The starting design is an 87-residue minibinder that lays a β-sheet against the septum site-determining protein MinC from Bacillota.

Target sequence: MTRETVNNSSSTKPSVDSGFPIELEGLVDDNTILVQRTLRSGQSICHDGNVVVMGDVNPGAEIVAAGNIIVMGALRGVVHAGAQGDNDALVLAFRLRPTQLRIANHITRPPEEEESDPDYPEVARIKNDVVTIETFNAQMK

Starting binder sequence: QDDDDALEITARNVTVETPDGEEIDADHLTIRFGKNGAELFYTYHDPDEGPVRVPAYEIEYDRENDRWVIYEIPDGEIENPPAELRR

Co-folded model of the target and the binder:
Amino acid sequence: MTRETVNNSSSTKPSVDSGFPIELEGLVDDNTILVQRTLRSGQSICHDGNVVVMGDVNPGAEIVAAGNIIVMGALRGVVHAGAQGDNDALVLAFRLRPTQLRIANHITRPPEEEESDPDYPEVARIKNDVVTIETFNAQMK
Amino acid sequence: QDDDDALEITARNVTVETPDGEEIDADHLTIRFGKNGAELFYTYHDPDEGPVRVPAYEIEYDRENDRWVIYEIPDGEIENPPAELRR
Repeated sequence: MTRETVNNSSSTKPSVDSGFPIELEGLVDDNTILVQRTLRSGQSICHDGNVVVMGDVNPGAEIVAAGNIIVMGALRGVVHAGAQGDNDALVLAFRLRPTQLRIANHITRPPEEEESDPDYPEVARIKNDVVTIETFNAQMK
Repeated sequence: QDDDDALEITARNVTVETPDGEEIDADHLTIRFGKNGAELFYTYHDPDEGPVRVPAYEIEYDRENDRWVIYEIPDGEIENPPAELRR
């Protein structure tokens, strides 16, 4: 007849989270190439997916990726993420100092804040139709 | 309080290009970002040995010289290289 399984609980108070959690599922996937070298002037990578570089990307080097670009080092060259129109693509580097950065059809402005000493890697992505550079906050929710 | 776990990015079936320009298929690529740096490693499946993990690199920021420094983290032992690395 009747079961007295009562699962009432008082309402939880959700707090407004002004920081947004970053879910990075999909930053790399099965269409990703890992390149274990520094790209020097005159060298280029063109890949129809995500590109991860274990090294630096020097001035005069170029990466064109249909997906995300992740540089485990200093990015000083020319990069184009989301090259087939993916506005959700991002560029991540431990030091983000590109000669030119483009995501999909948006070109970023070269200068950033005068502070050049972040504790975390930097991320460029499109926010509100503008390429925005932020510190990659990996330890937040 | 133990939210200092590194942010971990993983993917399956990643193509790895060696410094010699050869391509190998890694079962997993793992990138961990922490407060003080990052680690990167990948694994592949050897038909005879099973999972084999390629040595990791640690990346730290050298604040005094405004640069990132890559340290090799030796595993002390050389695993059997994948057959794809030979061909």

The binder's second strand pairs with a target strand, its Thr15 and Glu17 making backbone hydrogen bonds to MinC Thr32, Leu34 and Gln36. Its first strand lies along target Leu24, Leu27 and Val28. The remaining strands cover a hydrophobic face formed by target Leu34, Met54, Met72 and Phe94, with salt bridges to target Arg95 and Asp119 at the far edge.

All structures and binding effects here are computed predictions, not measurements. Each mutant is compared with the reference, the best design up to that point. Residues belong to the binder unless assigned to the target, MinC.

## Mutant 1: Arg63Ala

Arg63, in a loop, forms a salt bridge with target Asp119. Replacing it with alanine is predicted to be tolerated, and the starting design remains the reference. Ala63 makes no lasting contact and the binder shifts, so the salt bridge appears dispensable.

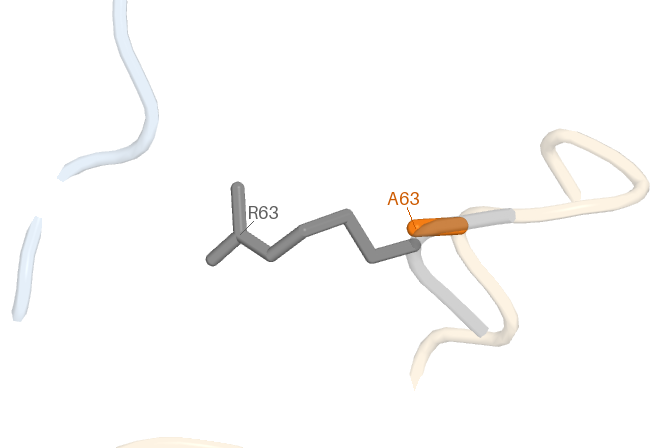
Arg63Ala, with the old binder laid onto the new pose, the old side chain gray and the new one orange; target residues, blue in these close-ups, are too distant to be drawn here. The close-ups each come from a single predicted structure, whose polar contacts are dashed; the description keeps to bonds found in a majority of the models.

## Mutant 2: Asn13Asp/Glu17Arg

Loop residue Asn13 grazes target Asp30. Glu17 pairs with the target's backbone, rests on its Val35 and forms a salt bridge with its Arg37. The double mutant ranks far worse and is dropped. It has no reliable modelled position on MinC. Each replacement brings like charges together, which may explain the result, but their effects cannot be separated.

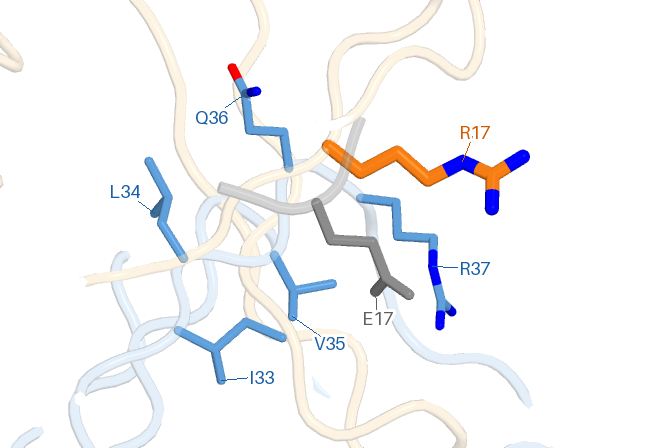
Glu17Arg, laid onto the earlier pose, beside target Ile33, Leu34, Val35, Gln36 and Arg37.

## Mutant 3: Lys35Gln

Lys35 sits in a loop, just reaching target Asp119 and Tyr120. With glutamine there, predicted binding is essentially unchanged, and the reference stands. The pose moves and Gln35 only brushes target Tyr120, suggesting that the charge contributes little.

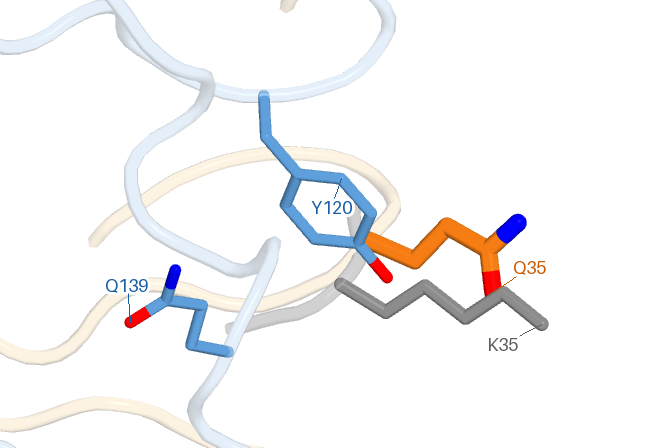
Lys35Gln near target Tyr120 and Gln139.

## Mutant 4: Phe33Val

Phe33, on the third strand, nestles among target Met72, Leu92, Phe94, Pro121 and Phe136. Valine is predicted to be advantageous, and this mutant becomes the reference.

Val33 itself only skims target Pro121 and Phe136. The binder repositions, however, so that Ile9 reaches target Ile70 while Ala11 leaves target Val28. The ring may have propped the surfaces apart, whereas a small side chain well suited to β-strands lets them settle. A residue with many contacts is not necessarily the best fit.

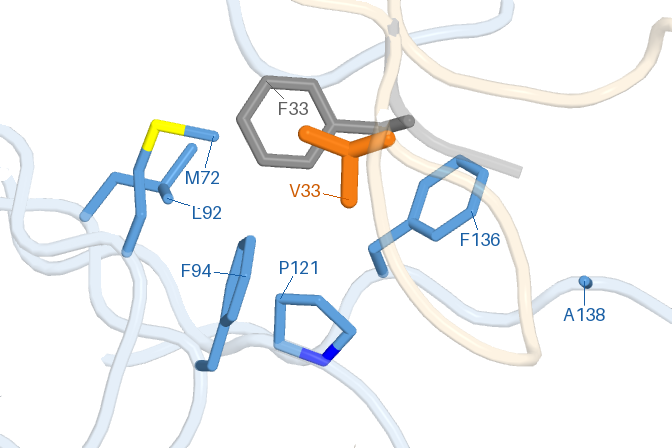
Phe33Val among target Met72, Leu92, Phe94, Pro121, Phe136 and Ala138.

## Mutant 5: Arg63Tyr/Trp68Leu

Arg63 still lies against target Asp119 in a salt bridge, and Trp68, on the sixth strand, covers target Gly73, Ala74, Phe94 and Arg95. Together the replacements are predicted to improve binding, and both are carried forward.

In a shifted pose, Tyr63 contacts target Phe94, Arg95, Asp119 and Tyr120. Its side chain hydrogen-bonds to the backbone of target Phe94 and Tyr120, and its own backbone to target Arg95. Leu68 lies over target Gly55, Met72 and Gly73, while Tyr61 moves onto target Gly73 and Ala74. Removing the bulky indole plausibly makes room for the tyrosines, although neither replacement can be credited alone.

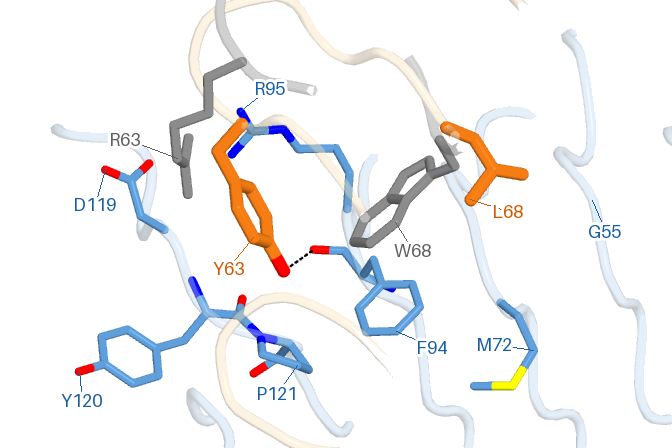
Arg63Tyr/Trp68Leu, with the old binder laid onto the new pose, beside target Gly55, Met72, Phe94, Arg95, Asp119, Tyr120 and Pro121.

## Mutant 6: Pro19Gln

Pro19, in the loop after the pairing strand, rests against target Gln36. Glutamine is predicted to be severely damaging, so proline stays. The mutant finds no dependable placement. Proline restricts the backbone, and that rigidity may hold the end of the strand in shape for pairing.

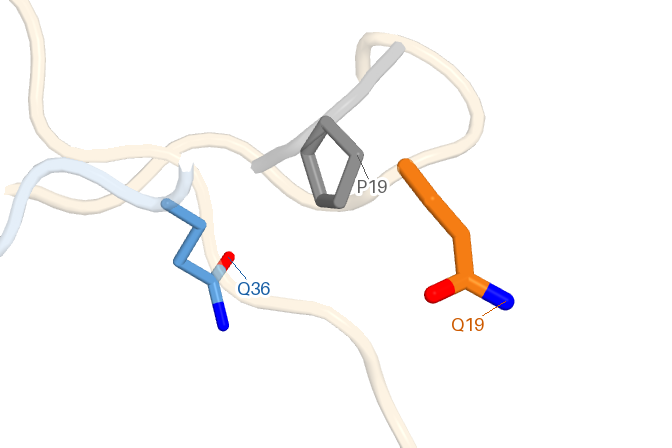
Pro19Gln, laid onto the earlier pose, next to target Gln36.

## Mutant 7: Glu17Phe

In the current reference, Glu17 engages target Leu34 and Gln36 through backbone hydrogen bonds alone. With phenylalanine, predicted binding is much weaker, and the mutant is set aside.

Again no trustworthy pose emerges. Phenylalanine could form the same backbone bonds, so the side chain evidently matters. Like the earlier arginine, it adds bulk and removes a negative charge near target Arg37, and either change could be responsible.

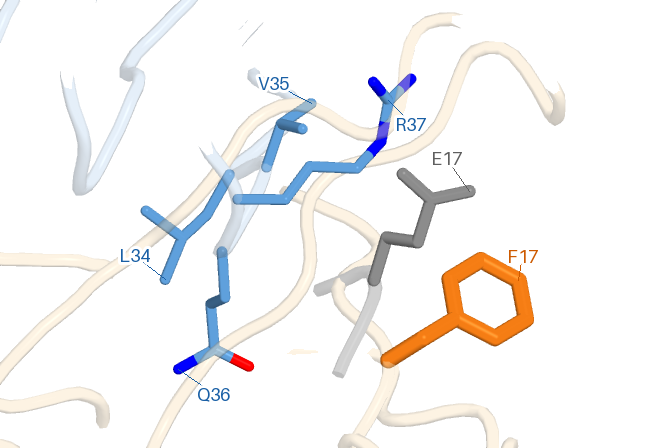
Glu17Phe, laid onto the earlier pose, beside target Leu34, Val35, Gln36 and Arg37.

## Mutant 8: Leu7Val

Leu7, on the first strand, contacts target Phe136. The valine mutant ranks better and takes over as the reference.

Val7 keeps that contact and adds target Phe20 and Ile22. Elsewhere, Val16, Val33 and Tyr42 close onto target Gln36, Phe136 and Leu34, respectively, while Asp5 leaves target Ala138. A shorter, β-branched side chain probably helps this edge of the sheet lie snugly.

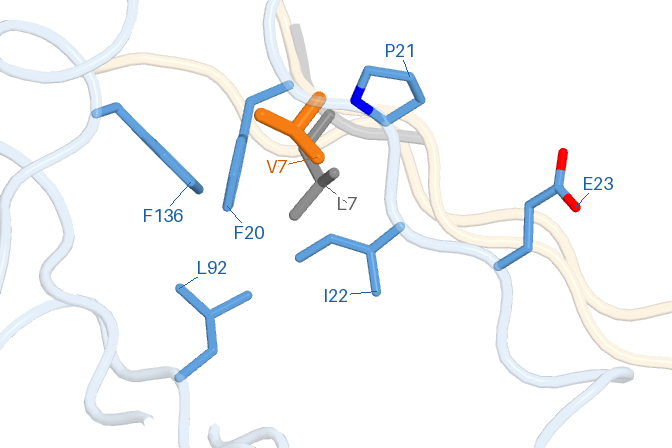
Leu7Val with target Phe20, Pro21, Ile22, Glu23, Leu92 and Phe136.

## Mutant 9: Leu68Asn

Leu68 lies across target Gly55, Asp56, Met72 and Gly73. Asparagine ranks about level, so leucine is retained. Asn68 stays against target Gly73 and hydrogen-bonds to the backbone of target Met72. Glycines leave backbone accessible, which may let a polar bond compensate for lost hydrophobic packing.

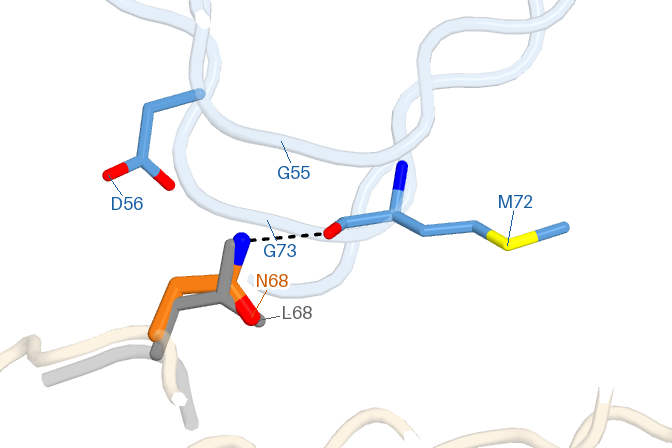
Leu68Asn over target Gly55, Asp56, Met72 and Gly73.

## Mutant 10: Glu8Phe/Tyr42His

Glu8 has marginal contact with target Ile22, and Tyr42, on the fourth strand, leans on target Leu34. The pair is predicted to impair binding and is not kept.

Phe8 hardly reaches target Glu23, His42 still meets target Leu34, and Val7 loses target Phe20. An exposed phenylalanine or a more polar cover for the leucine could be costly, but the contacts do not settle which.

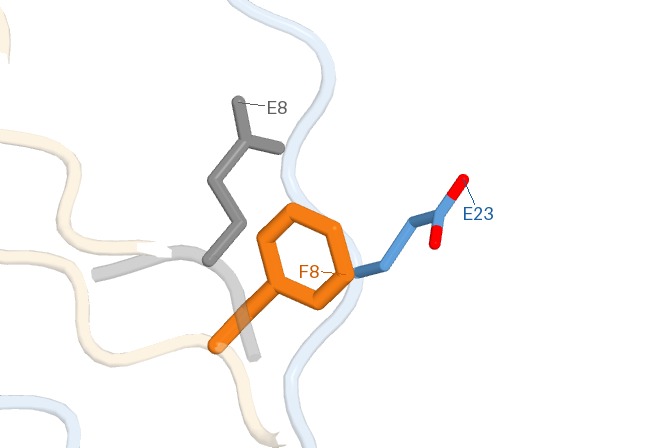
Glu8Phe near target Glu23.

## Mutant 11: Ile31Arg

Ile31, on the third strand, sits against target Met72. The arginine mutant ranks far worse, leaving the reference in place. No credible complex is modelled, probably because a long, charged side chain would be buried in the hydrophobic center without a partner.

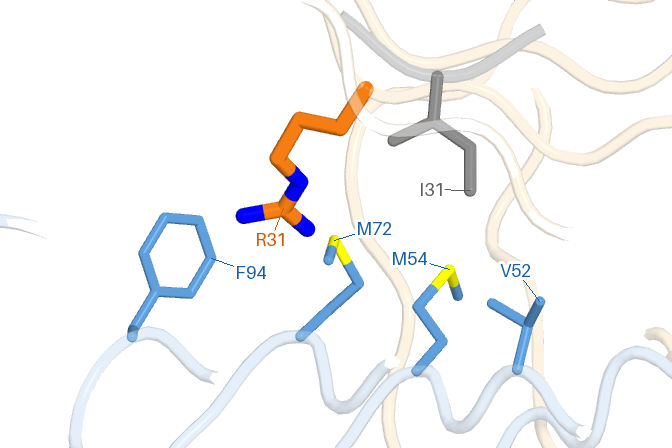
Ile31Arg, laid onto the earlier pose, facing target Val52, Met54, Met72 and Phe94.

## Mutant 12: Thr15Ile/Gly37Arg

Thr15 pairs with the backbone of target Thr32 and Leu34 and touches target Ile33, while Gly37 grazes target Phe94. Predicted binding is stronger with the two replacements, and both enter the reference.

Ile15 and the binder's new Arg37 keep the contacts of their predecessors. Ala11 gains target Leu27 and Ala38 gains target Phe94, while Val7 loses target Phe20. Isoleucine may be a better hydrophobic neighbor for target Ile33, and replacing glycine may stiffen the fourth strand, but the share of each is unknown.

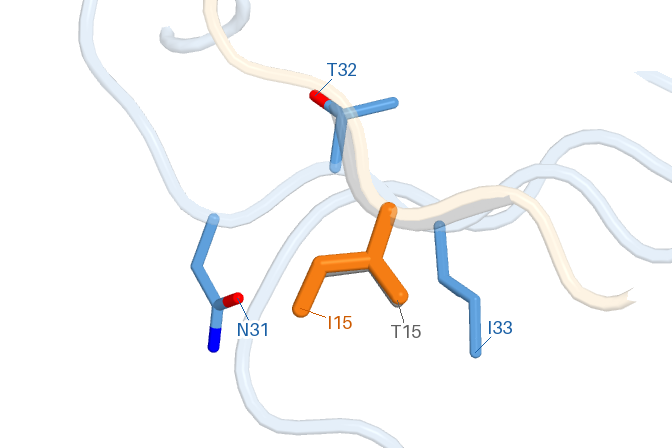
Thr15Ile alongside target Asn31, Thr32 and Ile33.

## Mutant 13: Ile59Val/Ile78Leu

Ile59, on the fifth strand, contacts target Met54 and Met72, whereas loop residue Ile78 has no persistent contact with MinC. This combination ranks worse and is discarded.

Val59 touches both methionines, and Leu78 stays off the interface. Small rearrangements elsewhere include a new hydrogen bond from Asn13 to target Asp30 and the loss of Val16's contact with target Gln36. They offer no clear explanation.

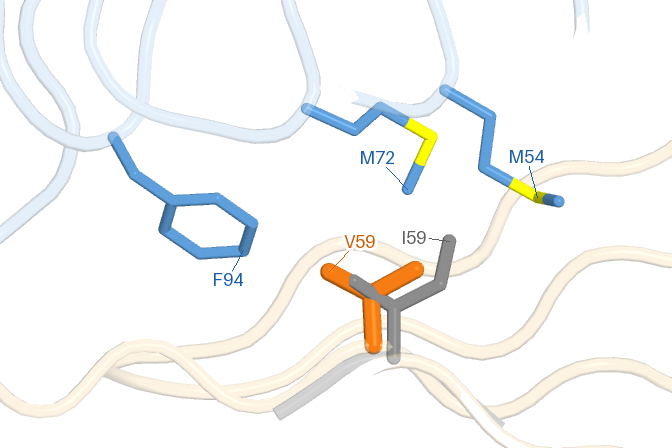
Ile59Val with target Met54, Met72 and Phe94.

## Mutant 14: Lys35Arg/Tyr57Phe

Lys35 now rests on target Tyr120, and Tyr57 lies against target Met54 while hydrogen-bonding to target Gln36. The replacements are predicted to be neutral, and neither is adopted. Arg35 and Phe57 preserve the packing but the hydrogen bond disappears, suggesting that the hydroxyl at position 57 is not essential.

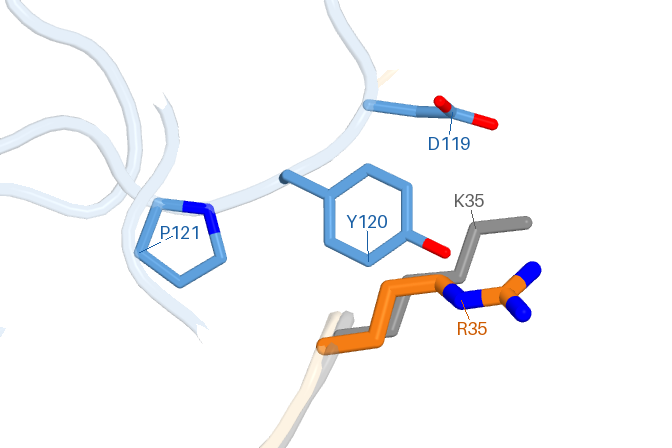
Lys35Arg near target Asp119, Tyr120 and Pro121.

## Mutant 15: Ile59Val

Here Ile59, the neighbor of target Met54 and Met72, is replaced on its own. Predicted binding is weaker, so isoleucine stays.

Val59 again reaches both methionines, and Ile31 picks up target Val52. Valine has one carbon fewer and probably fills the space less completely, even with the same partners. This replacement could therefore account for the result of mutant 13.

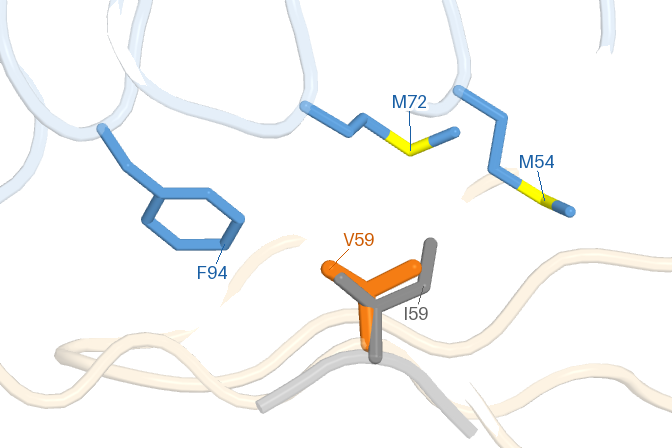
Ile59Val alone, with target Met54, Met72 and Phe94.

## Mutant 16: Asp66Val

Asp66, on the sixth strand, forms salt bridges with target Arg76 and Arg95. Valine is predicted to impair binding greatly and is rejected.

Val66 has no stable contact, and the binder slides. Some new hydrophobic contacts form, but Lys35 leaves target Tyr120 and Ile59 leaves target Met54. The carboxylate, held between positive charges, likely anchors this end of the sheet.

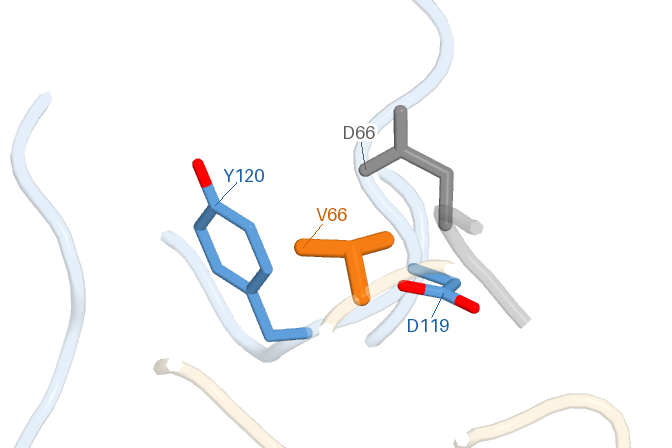
Asp66Val, with the old binder laid onto the new pose, near target Asp119 and Tyr120.

## Mutant 17: Tyr61Phe

Tyr61 lies against target Gly73, Ala74, Phe94 and Arg95. Phenylalanine is predicted to be tolerated, without displacing the reference. Phe61 keeps all these partners, although Tyr63 loses its packing with target Arg95 and its hydrogen bond to target Tyr120. The ring at position 61 seems to matter more than the hydroxyl.

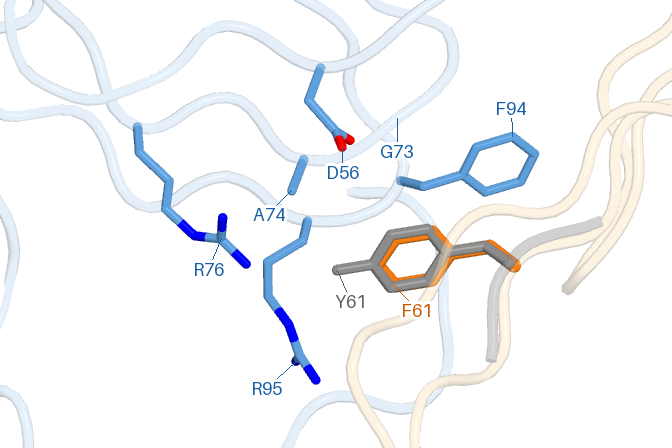
Tyr61Phe among target Asp56, Gly73, Ala74, Arg76, Phe94 and Arg95.

## Mutant 18: Lys35Arg/Glu58Ile

Lys35 touches target Tyr120, while Glu58, on the fifth strand, has no regular target partner. The mutant ranks about the same and is not carried forward. Arg35 adds contact with target Asp119, Ile58 stays out of the interface, and a few packing contacts lapse elsewhere. Both positions appear peripheral.

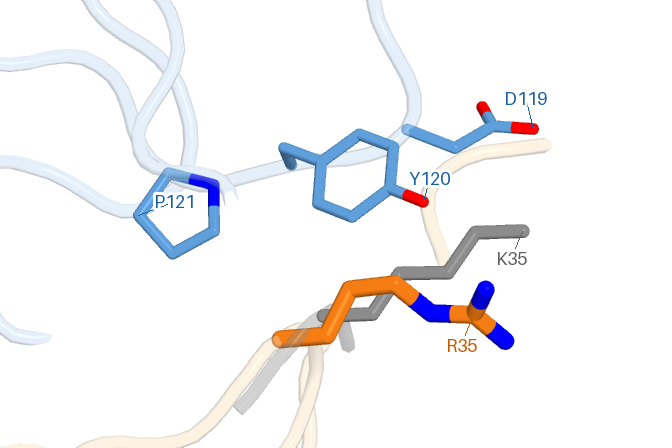
Lys35Arg beside target Asp119, Tyr120 and Pro121.

## The final design

The best design overall is mutant 12, which carries Leu7Val/Thr15Ile/Phe33Val/Gly37Arg/Arg63Tyr/Trp68Leu. It ranks far better than the start, and its interface is predicted with confidence.

Final binder sequence: QDDDDAVEITARNVIVETPDGEEIDADHLTIRVGKNRAELFYTYHDPDEGPVRVPAYEIEYDYENDRLVIYEIPDGEIENPPAELRR

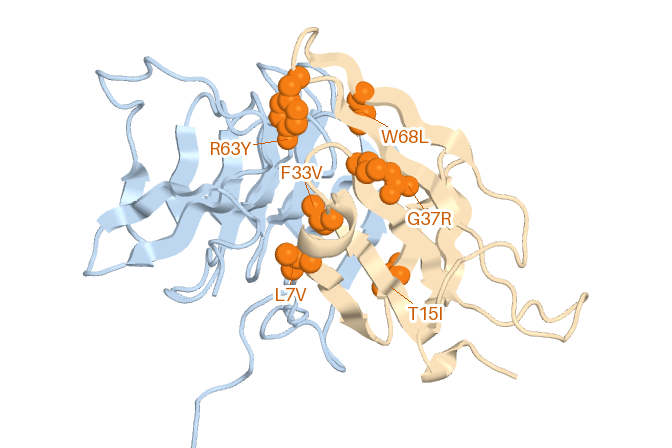
The final complex, with the target pale blue, the binder pale orange and the side chains that differ from the start shown as orange spheres.

## What MinC wants from a binder

The predictions favor a strand that pairs with target Thr32, Leu34 and Gln36, with glutamate kept at position 17 and proline at 19. Isoleucine at 15 suits target Ile33, though its benefit appears only together with Gly37Arg.

Across the hydrophobic face, they favor nonpolar side chains of the proper size. Valine is preferred to leucine at 7 and to phenylalanine at 33, both near target Phe136. Over the target's methionines, isoleucine is preferred to valine at 59 and to arginine at 31.

Around target Phe94 and Arg95, the favored arrangement is an aromatic ring at 61, tyrosine at 63 combined with a medium-sized residue at 68, and aspartate at 66 to engage target Arg76 and Arg95. Position 35 is permissive among the polar residues tried, and the hydroxyls at 57 and 61 seem optional.

The changes to avoid, according to the predictions, are burying a charge at 31, shortening 59, putting a bulky residue at 17, and giving up the proline at 19 or the carboxylate at 66.